The binder covers a surface of beta strands and adjoining loops on the C1q domain of bovine collagen alpha-1(X), where aromatic and aliphatic side chains lie among polar ones.

Target sequence: TGMPVSAFTVILSKAYPAIGTPIPFDKILYNKQQHYDPRTGIFTCKIPGIYYFSYHIHVKGTHAWVGLYKNGTPVMYTYDEYIKGYLDQASGSAVIDLTENDQVWLQLPNAGSNGLYSPEYVHSSFSGFLVAPM

Starting binder: SLALVESNIRHLEEQLEKVEKHSGGMSPEEKEEILRVLRDALRQAKALRRYLKNNKGGDSFFFFFFFFR

Computed backbone of the complex, before any changes:
Amino acid sequence: TGMPVSAFTVILSKAYPAIGTPIPFDKILYNKQQHYDPRTGIFTCKIPGIYYFSYHIHVKGTHAWVGLYKNGTPVMYTYDEYIKGYLDQASGSAVIDLTENDQVWLQLPNAGSNGLYSPEYVHSSFSGFLVAPM
Amino acid sequence: SLALVESNIRHLEEQLEKVEKHSGGMSPEEKEEILRVLRDALRQAKALRRYLKNNKGGDSFFFFFFFFR
């Protein structure tokens, strides 16, 4: 009678991913339930409930505009202004409810603000977990 | 649970103030789109807070139905 678990923490191994599609955070720190798919970048809800998502991005080269999407609709944005000569970090988080098969992902909606940086030794990351089933 | 939602609301309020006050680097259209999404996120987080506070009572089903589509 244990509590259900749905959780992941994933890391982006290559900077400047494609715009307009889910970002595939390809390096797994935790994904035991495999509800996050590192090939597509999509988390799929298997346990309806209240979820917490957070992301931490590095910004270099240009501004960064990152969106957290639920079923194709942006539910959270983070924007960070790049200043030449600096490496910056920005983050976002959201508590949202999900029903079975809802899909959640991070995406760069704007080509002009695509400065998402993630070198081998300073990673951008994405995490989520079930807070409470509903 | 409720504590996490309260923290999220405060974070969203801070992000909104930051974007409203520090608009450098954004076009007016980009700023408005970002503000729209953040305001909606805040509204939904506040609705979730109300749901969680009312989860002990009889209104939770109808509130949940209307706010969590």

Every structure here, and every gain, loss or tie, is computed rather than measured. Each step changes the baseline, meaning the best binder so far.

### Step 1: positions 1, 34 and 37

Changing serine 1 to phenylalanine, isoleucine 34 to tyrosine and valine 37 to serine gives a predicted loss. In the binder's second helix, Ile34 rests against target Trp65, Tyr77 and Tyr79, while Val37 covers target Pro74 through Tyr77. The variant cannot be placed reliably. Crowding at 34 or lost hydrophobic surface at 37 could be responsible, though neither is tested alone.

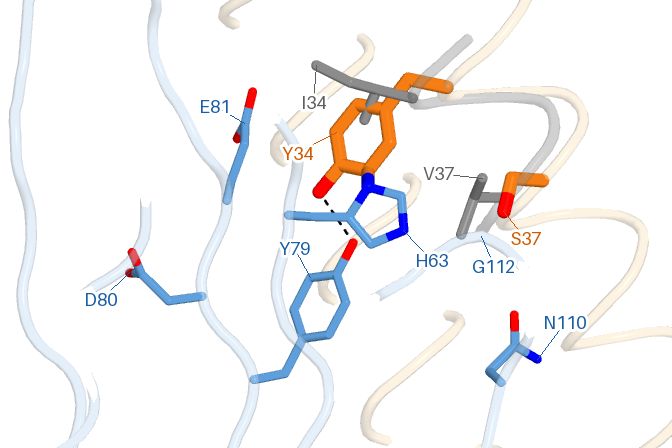
Isoleucine 34 to tyrosine and valine 37 to serine, with the old binder overlaid on the new pose: old side chains gray, new ones orange, and target residues, including Tyr79 and Glu81, blue. These views use one predicted model apiece and draw its polar contacts as dashes; a bond that most other predictions lack is treated as absent in the text.

### Step 2: position 26

Methionine 26 to leucine comes out far ahead in the prediction and becomes the baseline. Methionine in this loop touches only target Tyr79, whereas leucine also reaches Trp65. The backbone of binder Gly24 and Gly25 now hydrogen-bonds to target Glu81, replacing Gly25's bond to Tyr79. The branched, less flexible side chain probably settles the loop against both rings.

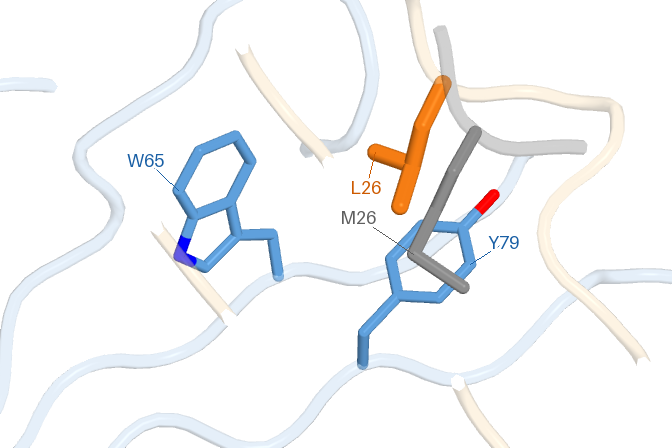
Methionine 26 to leucine, with target Trp65 and Tyr79.

### Step 3: positions 8, 24 and 26

With asparagine 8 to phenylalanine, glycine 24 to alanine and leucine 26 to methionine, predicted affinity is much lower. Binder Asn8 and Gly24 hydrogen-bond to target Ser93 and Glu81 respectively, but the variant has no dependable binding mode. Undoing the leucine likely contributes, given step 2.

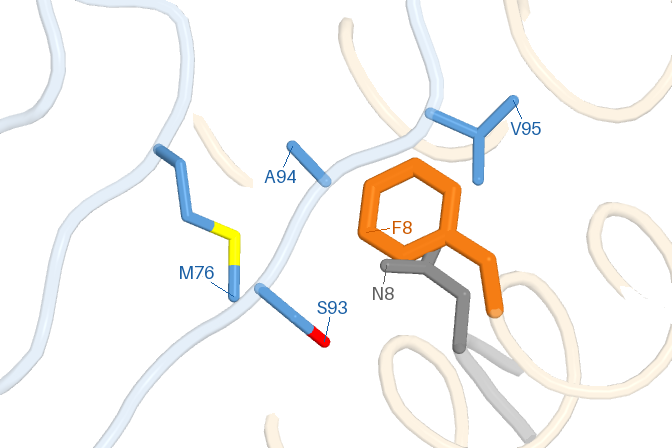
Asparagine 8 to phenylalanine, with target Ser93, Ala94 and Val95.

### Step 4: positions 26, 30 and 37

Leucine 26 to valine, glutamate 30 to leucine and valine 37 to threonine bring a large predicted loss. No convincing complex forms, so the reasons are guesses. Valine may fall short of the target's rings, leucine cannot reproduce Glu30's hydrogen bond to target Asn110, and threonine puts a hydroxyl into a hydrophobic contact.

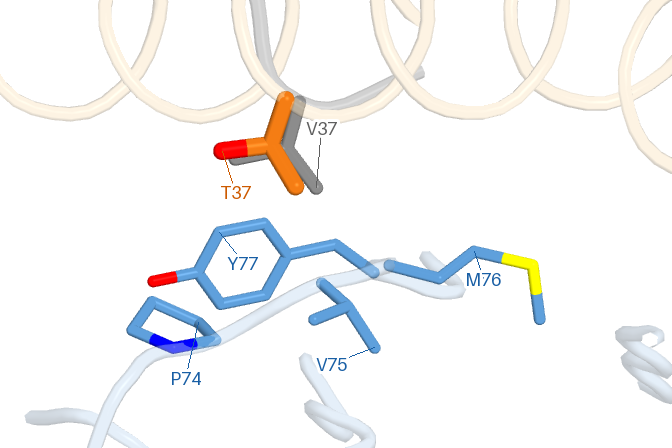
Valine 37 to threonine, with target Pro74 through Tyr77.

### Step 5: positions 4, 26 and 37

The combination of leucine 4 to isoleucine, leucine 26 to phenylalanine and valine 37 to alanine falls far behind in the prediction. Binder Leu4 normally lies against target Tyr52 and Phe129; now the whole placement is uncertain. All three replacements are nonpolar, suggesting that size and shape matter as well as hydrophobicity.

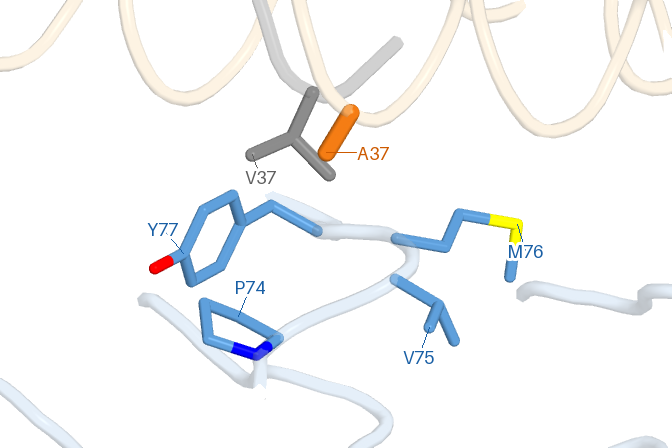
Valine 37 to alanine, with target Pro74 through Tyr77.

### Step 6: position 33

Glutamate 33 to glutamine leaves predicted affinity about level, so the baseline stays. The amide still touches target Trp65 but gives up the packing and hydrogen bond with Tyr77. Those contacts appear dispensable, or are offset by shifts elsewhere.

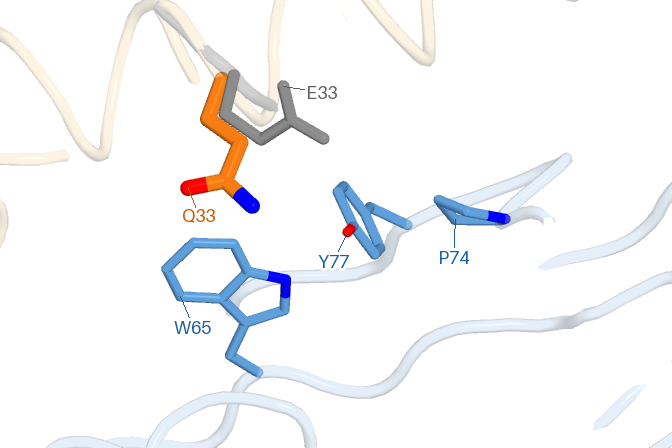
Glutamate 33 to glutamine, with target Trp65, Pro74 and Tyr77.

### Step 7: positions 1, 8 and 68

Serine 1 to glutamine, asparagine 8 to alanine and phenylalanine 68 to leucine produce a predicted tie and are not kept. Binder Gln1 meets target Val131, and Ala8 trades a hydrogen bond to target Ser93 for contact with Ala94. Position 68 loses only a glancing contact with target Asp97. These small effects may cancel.

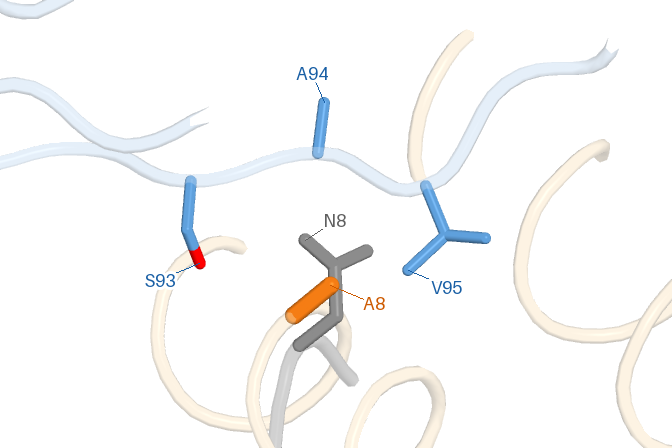
Asparagine 8 to alanine, with target Ser93, Ala94 and Val95.

### Step 8: positions 18, 22 and 30

After lysine 18 to phenylalanine, histidine 22 to asparagine and glutamate 30 to isoleucine, predicted affinity is far lower. The hydrophobic replacements can supply neither Lys18's salt bridge to target Asp80 nor Glu30's hydrogen bond to target Asn110, which may be why the binder finds no clear seat.

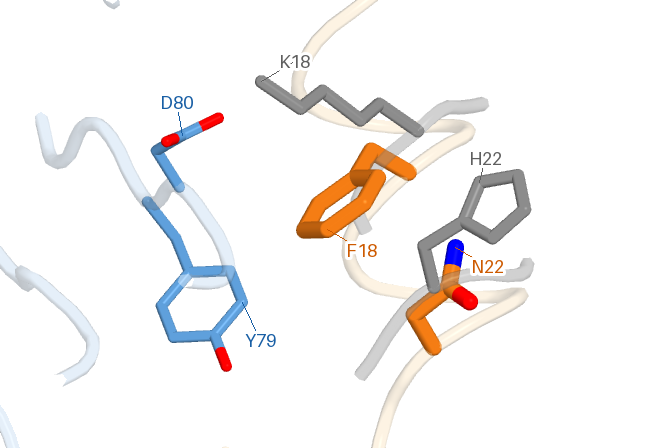
Lysine 18 to phenylalanine and histidine 22 to asparagine, with target Tyr79 and Asp80.

### Step 9: positions 11, 15 and 48

Histidine 11 to serine, glutamine 15 to valine and leucine 48 to arginine give a heavy predicted loss. In the baseline, His11 bonds to the backbone of target Ser91, and Leu48 leans on target Val95. The variant's pose is unreliable; a shorter reach at 11 or a charge beside that valine might explain it.

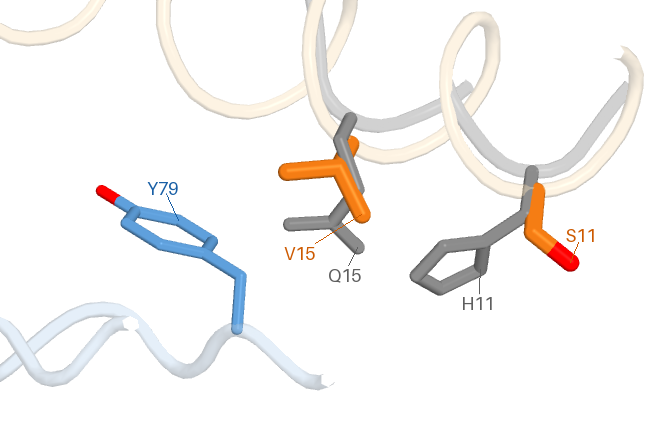
Histidine 11 to serine and glutamine 15 to valine, with target Tyr79 and the old binder overlaid on the new pose.

### Step 10: positions 11, 12 and 63

Histidine 11 to aspartate, leucine 12 to alanine and phenylalanine 63 to glutamate give a predicted gain, and all carry forward. Binder Asp11 stays against target Gly92 and exchanges the Ser91 bond for hydrogen bonds to Ser93's backbone and side chain. Ala12 only grazes target Met76, where leucine packed, and Glu63 has no lasting contact. A short carboxylate suits the serine's hydrogen-bond donors, but its contribution is not isolated.

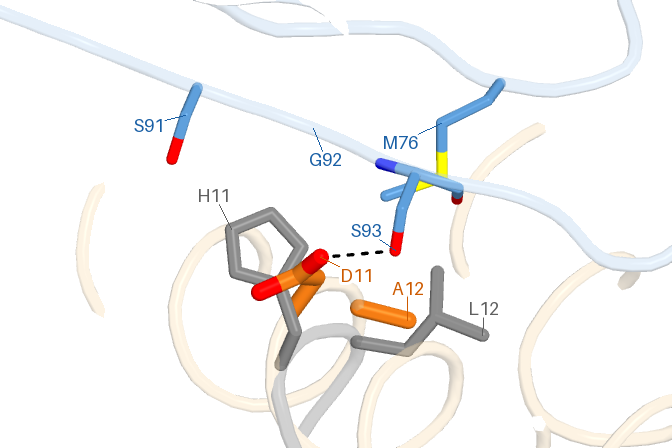
Histidine 11 to aspartate and leucine 12 to alanine, with target Met76 and Ser91 through Ser93.

### Step 11: positions 38, 41 and 61

With leucine 38 to valine, alanine 41 to asparagine and phenylalanine 61 to isoleucine, predicted affinity is higher, making this the baseline. Positions 38 and 41 in the second helix previously only brushed the target. Now Val38 sits against target Met76 and Tyr77, while Asn41 touches Met76 and hydrogen-bonds to the backbone of target Val75. Ile61 retains contact with target Ile50. A closer fit along the strand plausibly explains the joint gain.

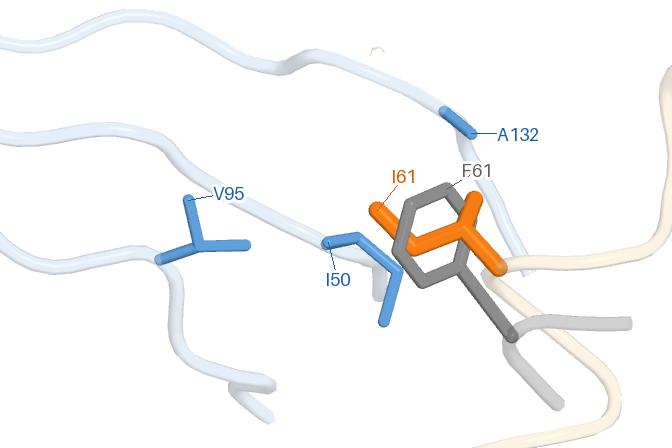
Phenylalanine 61 to isoleucine, with target Ile50, Val95 and Ala132.

### Step 12: position 30

Glutamate 30 to asparagine makes little predicted difference and is not adopted. The shorter residue keeps touching target Trp65 but loses the bond to Asn110, and binder Leu26 slips off Trp65. Losing that hydrogen bond alone therefore seems unlikely to explain steps 4 and 8.

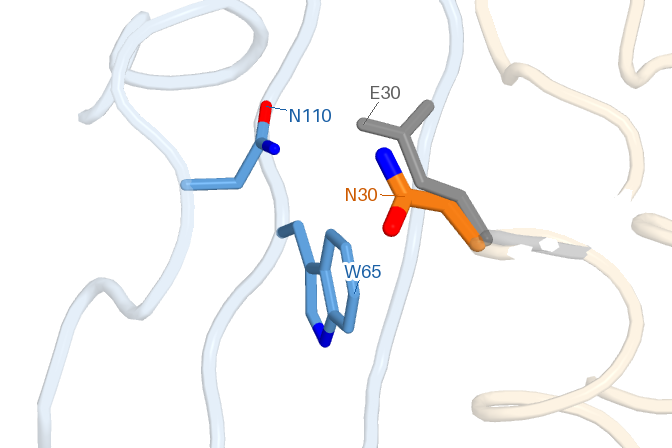
Glutamate 30 to asparagine, with target Trp65 and Asn110.

### Step 13: positions 7, 22 and 26

Serine 7 to glutamine, histidine 22 to asparagine and leucine 26 to tryptophan come out behind in the prediction. Position 7 loses its hydrogen bond to target Tyr52, and Trp26 contacts target Tyr79 but not Trp65. Binder Asn22 gains a bond to target Glu81, while Gly24 and Gly25 lose theirs. The bulky indole may displace the loop.

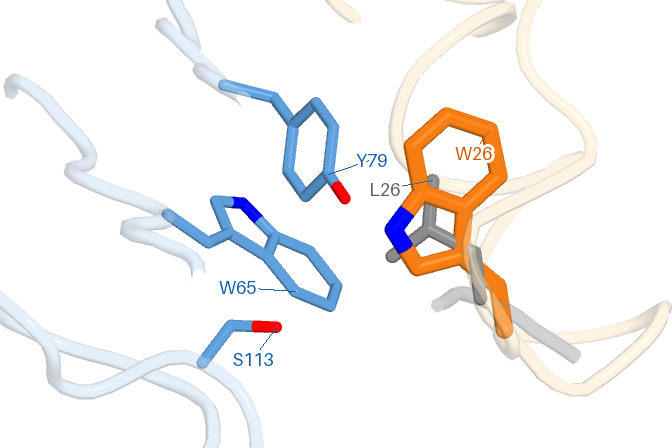
Leucine 26 to tryptophan, with target Trp65, Tyr79 and Ser113.

### Step 14: positions 8, 18 and 30

Changing asparagine 8 to tyrosine, lysine 18 to methionine and glutamate 30 to glutamine sharply lowers predicted affinity. No trustworthy pose emerges. Tyrosine may not fit where Asn8 touches target Ala94 and bonds to Val95's backbone, and methionine cannot form the salt bridge with target Asp80.

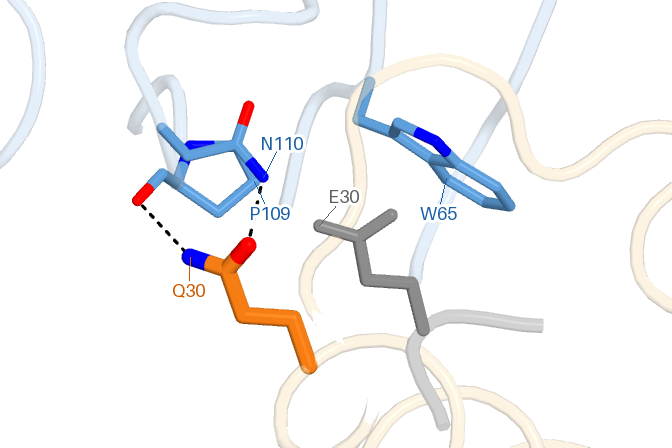
Glutamate 30 to glutamine, with target Trp65, Pro109 and Asn110.

### What the target wants

The best design comes from step 11, far ahead of the start in the prediction: SLALVESNIRDAEEQLEKVEKHSGGLSPEEKEEILRVVRDNLRQAKALRRYLKNNKGGDSIFEFFFFFR

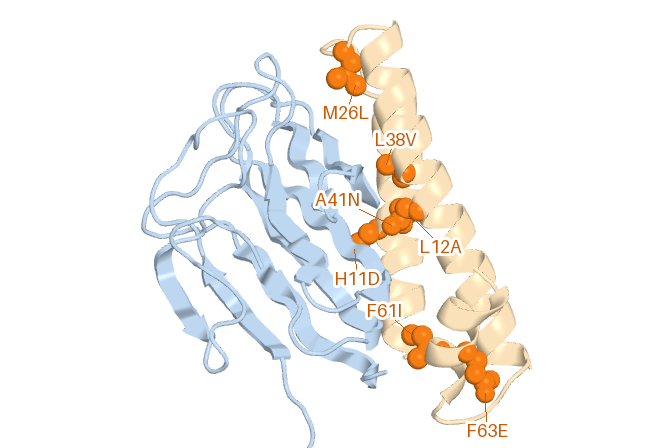
The final complex, with the target pale blue, the binder pale orange and side chains that differ from the start as orange spheres.

The predictions favor medium-sized aliphatic side chains over the target's Trp65 and Pro74 to Tyr79 patch: binder Leu26, Ile34, Val37 and Val38. Only Leu26 has its benefit shown in isolation. Binder Leu4, Ile61 and Phe65 extend the hydrophobic contact.

Around these, the favored design uses short polar residues (Ser7, Asn8, Asp11 and Asn41) to hydrogen-bond with the target's strands, Lys18 to pair with target Asp80, and loop glycines to meet target Glu81. Binder positions 30 and 33 tolerate asparagine and glutamine respectively.

The predictions argue against aromatics at binder positions 8 or 26, smaller or polar residues at 37, and hydrophobic ones at 18 or 30, although each warning rests on changes made in combination.